# Side-chain substitutions in a minibinder against a Nocardiaceae acetyltransferase

Target acetyltransferase: MTGQVTTDSTFTAVSGTRSGSVTVRSTEHGLPIAVAIDDREMRYGGTVLAATILQQCERASATARAQRRTVLAEDGVPAEVLDRLGLPTSARVAAAANEDLAEDVAPASWLRPV

Starting minibinder, 77 residues: SMLEAIAETLARFIRILQANGVSAEALVEIVKILVKKRMEKMGAPEAEKEVLEMLQEEFEEVKKEDAARRAAAGINN

Co-folded model of the target and the binder:
Amino acid sequence: MTGQVTTDSTFTAVSGTRSGSVTVRSTEHGLPIAVAIDDREMRYGGTVLAATILQQCERASATARAQRRTVLAEDGVPAEVLDRLGLPTSARVAAAANEDLAEDVAPASWLRPV
Amino acid sequence: SMLEAIAETLARFIRILQANGVSAEALVEIVKILVKKRMEKMGAPEAEKEVLEMLQEEFEEVKKEDAARRAAAGINN
Repeated sequence: MTGQVTTDSTFTAVSGTRSGSVTVRSTEHGLPIAVAIDDREMRYGGTVLAATILQQCERASATARAQRRTVLAEDGVPAEVLDRLGLPTSARVAAAANEDLAEDVAPASWLRPV
Repeated sequence: SMLEAIAETLARFIRILQANGVSAEALVEIVKILVKKRMEKMGAPEAEKEVLEMLQEEFEEVKKEDAARRAAAGINN
């Protein structure tokens, strides 16, 4: 091995609903690459399922980007550069997850074009 | 290009949703919302149409496959 993987070093992460009814793996770029959907979620219809998948995809991608931030910070990249790259801290990702749990996500704002 | 890479990943995700039993109507809705949210987050809402155009053939294919599957199975199995 040459010591690093330069072509496929895409970080991925998994996020799921509290009940585990929807679990999504996403790349750091916000693109989903795997999903598991429990039958419980099928009863709500496609719009609710879409909102749920999108929420988990965004959480998973933020987690994956935070992993990359950690690696780059260990390599000496300054925080200012990491911010410009759009890489969140792990603390920011955890705070966003708490907001989702504490407040029911209202899908209307991103499920209905205005 | 970045838009092509996004479209390719989402085309694969369409097939993953299909394999999970998600109907063509639901998966198209999910992916259209994903594209819209992604482009808005990037500050490039006009790119939404380009990505959706790249996905149009995949959308039509899964719709045809879903309709054919329903017709063959009688929808009620």

The site on the target comprised a loop (His29 to Pro32), a strand (Ile33 to Ile37) and a helical surface bearing Gly46, Thr47, Leu49, Ala50, Ile53 and Leu54. The binder's first helix lay along the loop and strand, while its second helix mainly covered the helical surface. Most of the packing was nonpolar, supplemented by hydrogen bonds from binder Asn20, Glu29 and Arg38.

All structures and binding outcomes described here were computed, not measured. Each variant was made from, and compared with, the best design so far, called the template.

## 1. Gly21Trp

Gly21Trp was predicted to diminish binding. Binder Gly21, in the loop after the first helix, had only grazed target Met42, and with tryptophan the binder could not be placed reliably. Glycine permits backbone angles that other residues resist, so the turn may have been strained or crowded.

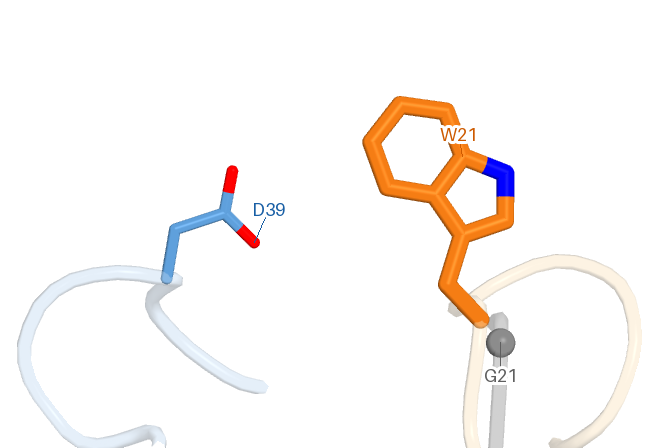
Gly21Trp near target Asp39, with the old side chain in gray, the new one in orange and the target in blue. In every panel, a dashed line is a polar contact in that particular model; some don't hold up in repeat predictions, and the text doesn't count them.

## 2. Arg12Met

Arg12Met was predicted to be harmful. Binder Arg12, on the first helix, had no consistent partner on the target, so the contacts did not explain the result or the variant's uncertain placement. An indirect effect on the helix or on surface charge was possible.

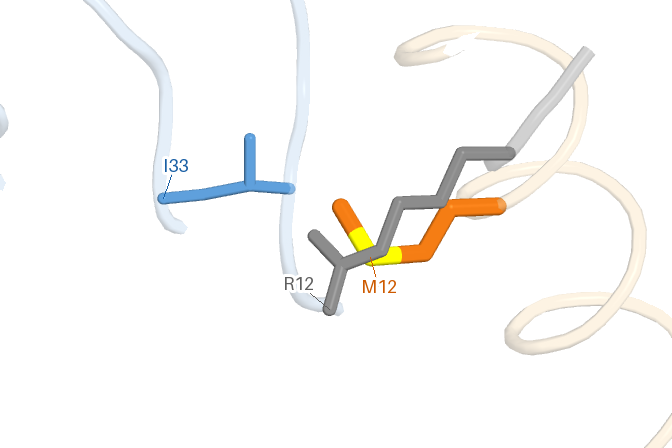
Arg12Met on the binder, shown with target Ile33.

## 3. Ile16Leu

Ile16Leu was predicted to boost binding, and this variant became the template. On the binder's first helix, isoleucine had rested against target Ile33 and Ala34, whereas leucine only brushed those residues and Val35. Closer packing therefore did not account for the gain. Leucine lacks isoleucine's branch next to the backbone and generally suits helices better, which may have contributed.

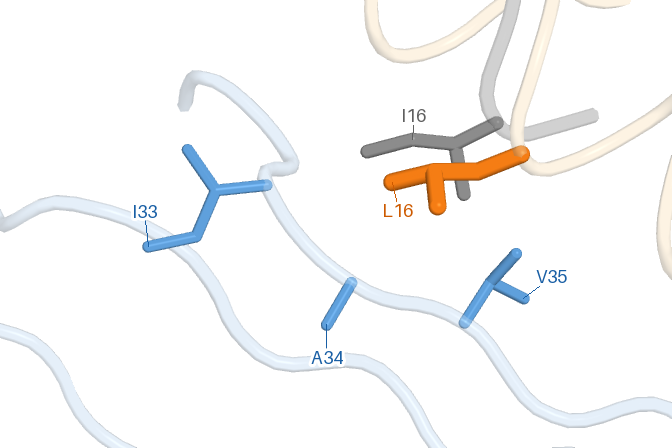
Ile16Leu beside target Ile33, Ala34 and Val35.

## 4. Leu10Ala

Predicted binding diminished with Leu10Ala. Binder Leu10 had reached from the first helix to target Pro32, and the alanine variant gave no dependable complex. A methyl group was probably too short to cover the nonpolar proline ring.

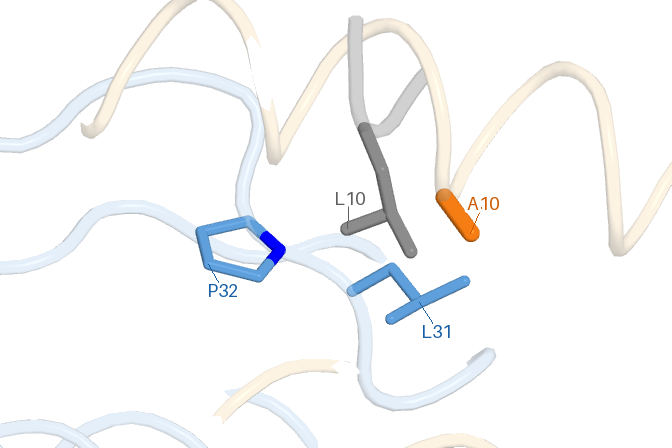
Leu10Ala with target Leu31 and Pro32.

## 5. Leu17Asp

Leu17Asp was predicted to be very harmful. Binder Leu17, on the first helix, had made light contact with target Val35, Ile37 and Ile53, and the variant had no well-defined position on the target. These neighbors were all hydrocarbon side chains, so a carboxylate among them would likely lose water without gaining a polar partner.

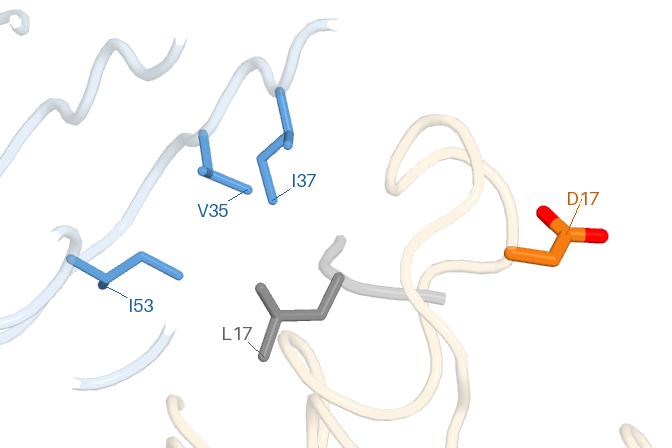
The Leu17Asp variant overlaid on the template's pose, with target Val35, Ile37 and Ile53.

## 6. Leu34Lys

A large drop in predicted binding followed Leu34Lys. On the binder's second helix, Leu34 had lain against target Leu54, but with lysine no trustworthy arrangement emerged. The likely cost was placing a charged amine where nonpolar surfaces of the two proteins had met.

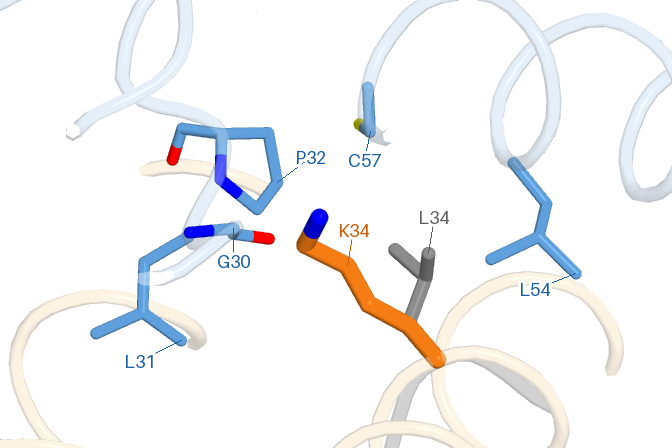
The Leu34Lys variant superimposed on the template's pose, with target Gly30, Leu31, Pro32, Leu54 and Cys57.

## 7. Thr9Phe

Thr9Phe was predicted to diminish binding sharply. The small Thr9 of the binder's first helix had sat against target Leu31, and the variant's binding mode was uncertain. Although phenylalanine is chemically compatible with leucine, its ring may have needed more room than the target loop allowed here.

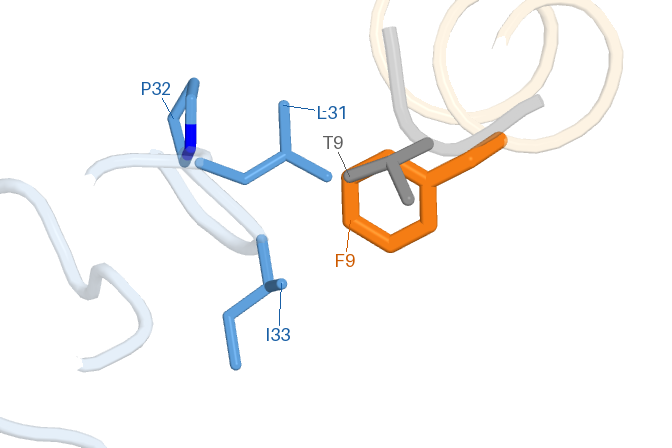
Thr9Phe next to target Leu31, Pro32 and Ile33.

## 8. Phe13Val

The prediction for Phe13Val was strongly harmful. From the first helix, binder Phe13 had contacted target Pro32, Val35 and Ile53, bridging the site's loop, strand and helix. The valine variant could not be positioned with confidence, plausibly because its short side chain left a gap at this central junction.

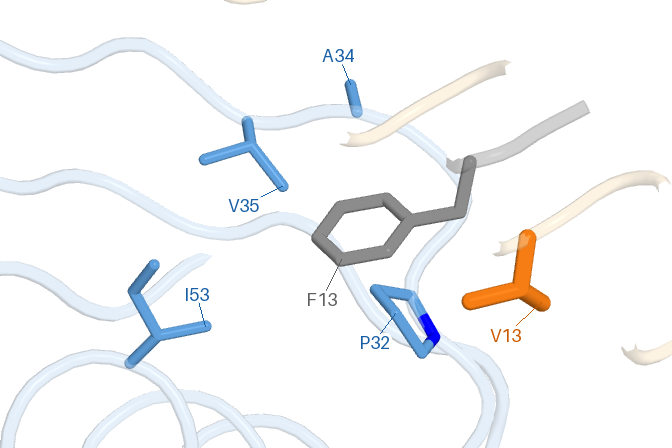
Phe13Val among target Pro32, Ala34, Val35 and Ile53.

## 9. Asn20Phe

Asn20Phe was predicted to be harmful. In the template, Asn20 at the end of the binder's first helix hydrogen-bonded to the backbone of target Val35 and Ile37 and also leaned on Ile37. Phenylalanine lay against target Val35 and Ala36 but could not form those bonds. The strand's backbone appeared better served by an amide than by a nonpolar ring.

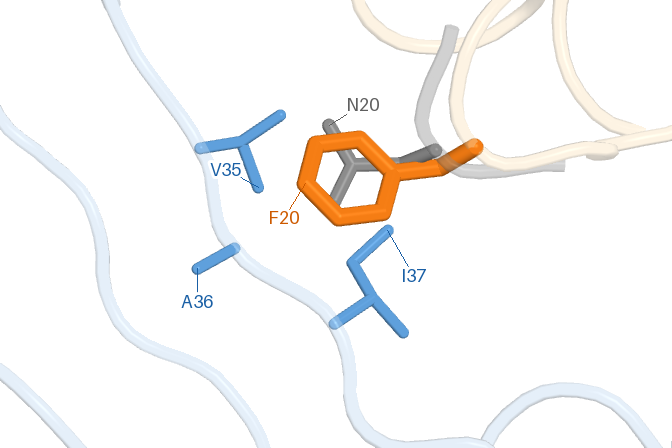
Asn20Phe along target Val35, Ala36 and Ile37.

## 10. Ile30Met

Ile30Met greatly diminished predicted binding. Binder Ile30, on the second helix, had nestled against target Leu49, Ala50 and Ile53, and the methionine variant yielded no reliable complex. Since both residues are hydrophobic, shape was the likelier cause, with a long, flexible chain filling the space less well than a compact, branched one.

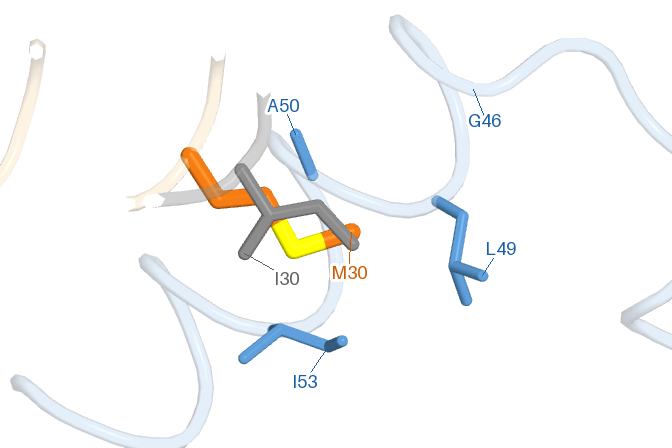
Ile30Met facing target Gly46, Leu49, Ala50 and Ile53.

## 11. Arg38Ser

Arg38Ser was predicted to diminish binding. Arg38, on the binder's second helix, had hydrogen-bonded to the backbone of target His29 and lain against His29 and Leu31. Serine kept a bond to that backbone but lost the packing.

Contacts also shifted elsewhere. Binder Leu10, Leu34 and Met42 gained contact with target Leu31, Cys57 and His29, respectively. Meanwhile, binder Glu29 lost its hydrogen bond and packing with target Thr47, and binder Ile30 parted from target Leu49. The shorter residue may have let the binder settle toward the loop at the expense of the other end of the site.

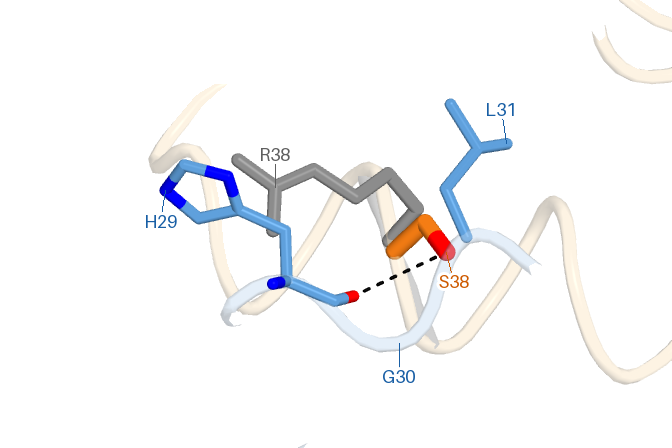
Arg38Ser with target His29, Gly30 and Leu31, the template binder overlaid on the variant's pose.

## 12. Leu17Phe

Leu17Phe was predicted to be highly harmful. Binder Leu17 had lightly touched target Val35, Ile37 and Ile53, whereas phenylalanine left the binder's placement unresolved. Aspartate had also fared badly here, but this substitution preserved nonpolar character, suggesting that size and shape mattered too. Light contact did not necessarily mean spare room.

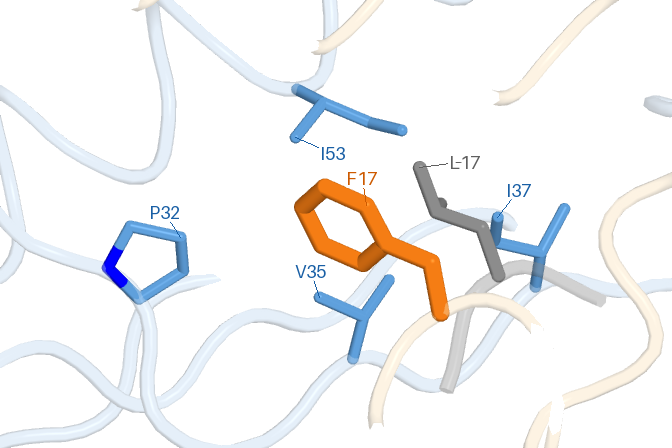
Leu17Phe near target Pro32, Val35, Ile37 and Ile53.

## 13. Ile30Tyr

With Ile30Tyr, binding was predicted to diminish greatly. The fit of binder Ile30 against target Leu49, Ala50 and Ile53 gave way to an uncertain complex. A bulky phenol ring probably could not fit between the helices, consistent with the shape preference suggested by methionine.

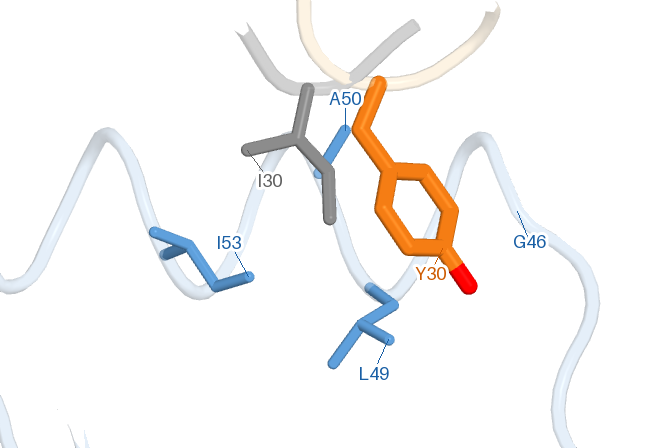
Ile30Tyr with target Gly46, Leu49, Ala50 and Ile53.

## 14. Leu10Tyr

Leu10Tyr was predicted to boost binding greatly and joined Ile16Leu in the template. Where leucine had contacted target Pro32, tyrosine covered both Leu31 and Pro32. New packing also appeared between binder Leu16 and target Ile33, binder Ile30 and target Gly46, and binder Leu34 and target Ile53. Aromatic rings often pair well with proline, and the broader side chain may have seated the whole binder more snugly. This reading agreed with the loss seen for alanine.

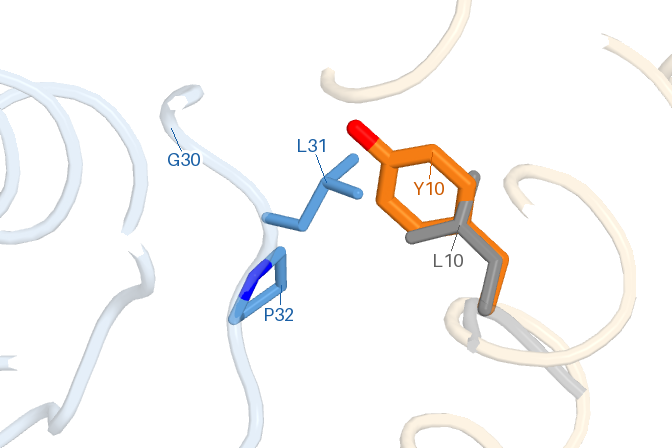
Leu10Tyr beside target Gly30, Leu31 and Pro32.

## 15. Arg12Pro

Arg12Pro was predicted to be severely harmful. Neither residue made lasting contact with the target, yet binder Phe13 lost its packing with target Ile53, as did binder Leu16 with target Ile33. Proline cannot donate a backbone hydrogen bond and probably distorted the first helix. As with methionine, the effect appeared indirect.

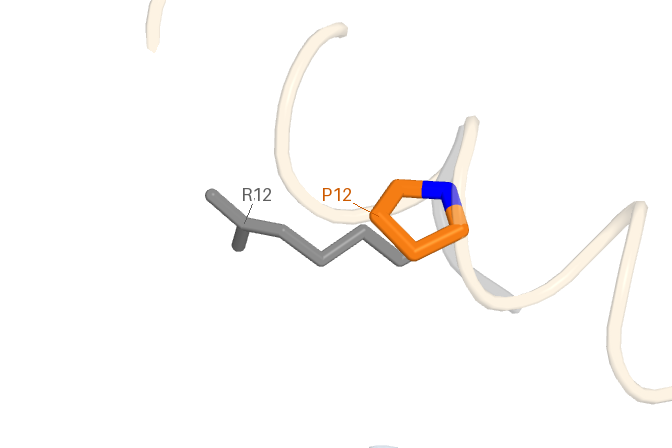
Arg12Pro on the binder, with no target residue near enough to draw.

## 16. Lys37His

Lys37His was predicted to be helpful and was carried forward. On the binder's second helix, histidine retained lysine's packing against target Leu54 and added a hydrogen bond to target Glu58, although binder Leu16 lost its packing with target Ile33. The imidazole ring may have suited this boundary between nonpolar and charged surface by offering both a flat face and a hydrogen-bond donor.

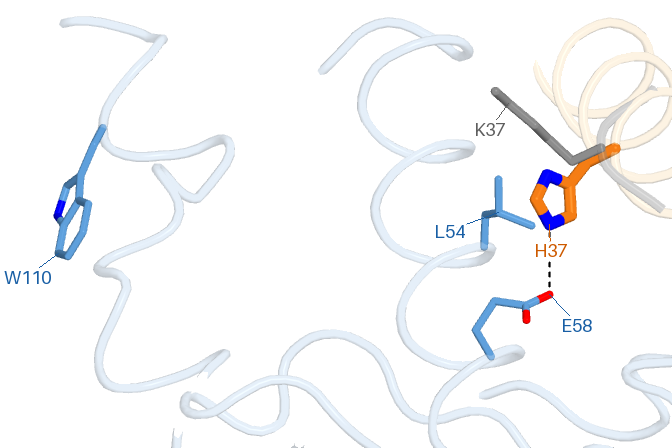
Lys37His with target Leu54, Glu58 and Trp110.

## 17. Leu34Ala

Leu34Ala diminished predicted binding. Binder Leu34 had rested on target Ile53 and Leu54, whereas alanine only skimmed Leu54, and binder Phe13 also lost contact with target Ile53. Shortening the side chain probably loosened the hydrophobic center. The penalty was smaller than for lysine, although the two were tested on different templates.

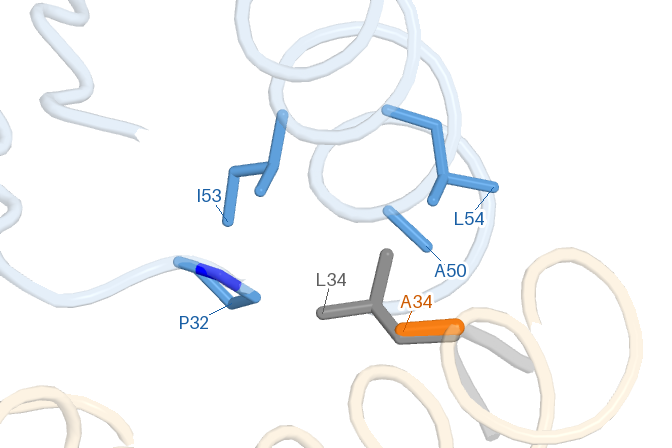
Leu34Ala near target Pro32, Ala50, Ile53 and Leu54.

## 18. Ile6Leu

Ile6Leu was predicted to be harmless, leaving binding about unchanged, and the template kept isoleucine. Either side chain, early in the binder's first helix, lay against target Leu31, suggesting tolerance for similar aliphatic shapes. Binder Tyr10 lost its packing with target Leu31 and Pro32, and the contacts did not explain why this carried no evident cost.

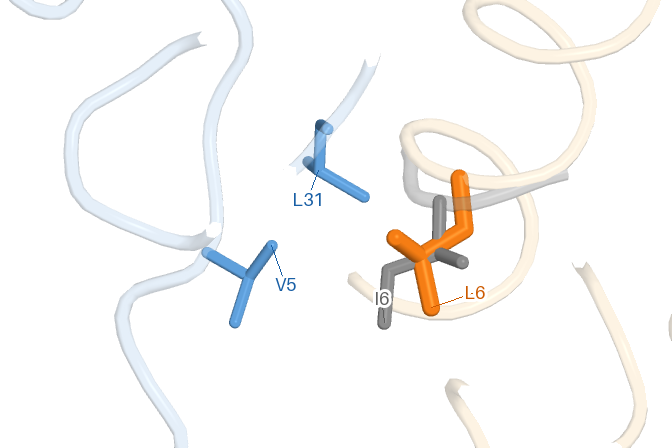
Ile6Leu alongside target Val5 and Leu31.

## 19. Leu17His

Leu17His was predicted to diminish binding steeply. The light contacts of binder Leu17 with target Val35, Ile37 and Ile53 were replaced by a poorly defined arrangement. Histidine is both polar and flat, so it may have combined the drawbacks inferred for aspartate and phenylalanine.

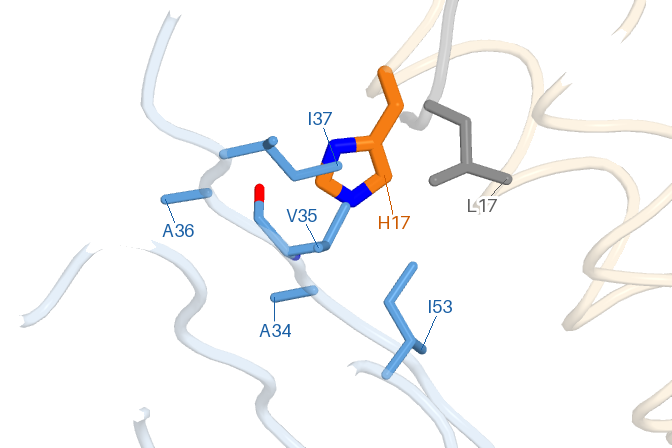
The Leu17His variant overlaid on the template's pose, with target Ala34, Val35, Ala36, Ile37 and Ile53.

## Final design and target preferences

The best design carried Leu10Tyr + Ile16Leu + Lys37His and was predicted to bind far better than the starting sequence, with a confidently modelled interface.

Final minibinder: SMLEAIAETYARFIRLLQANGVSAEALVEIVKILVKHRMEKMGAPEAEKEVLEMLQEEFEEVKKEDAARRAAAGINN

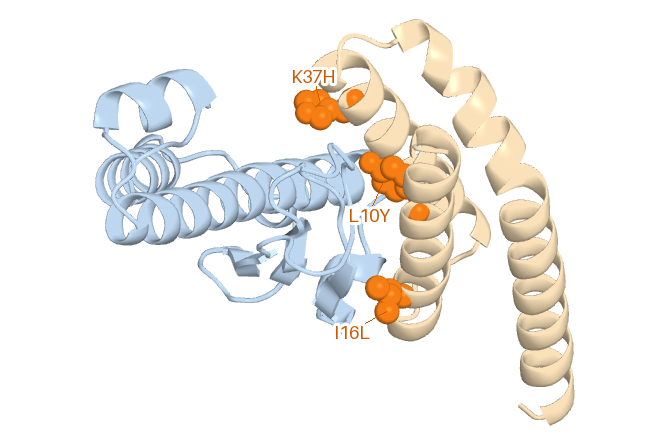
The whole final complex, with the target in pale blue, the binder in pale orange and side chains that differ from the start as orange spheres.

On the binder's first helix, the predictions favored aromatic residues at two positions: Tyr10 over target Leu31 and Pro32, and Phe13 between target Pro32, Val35 and Ile53. Branched aliphatic residues were preferred at binder Leu16 and Leu17, beside the target strand, and at binder Ile30 and Leu34, against the target helix. Binder position 6 accepted isoleucine or leucine.

Around this hydrophobic center, the predictions favored side chains that combined packing with hydrogen bonding. Binder Asn20 engaged the backbone of target Val35 and Ile37, and binder His37 linked target Leu54 and Glu58. Binder Arg38 reached the backbone of target His29 and, in the final complex, formed a salt bridge with target Glu58. Binder Met2, Val22, Glu29 and Ile33 also lined the interface but were not varied.

The predictions disfavored shortening binder residues 10, 13, 34 or 38, placing charge at 17 or 34, and introducing rings at 9, 17, 20, 21 or 30. They also argued against methionine at binder position 30, and against replacing binder Arg12 with methionine or, especially, helix-breaking proline.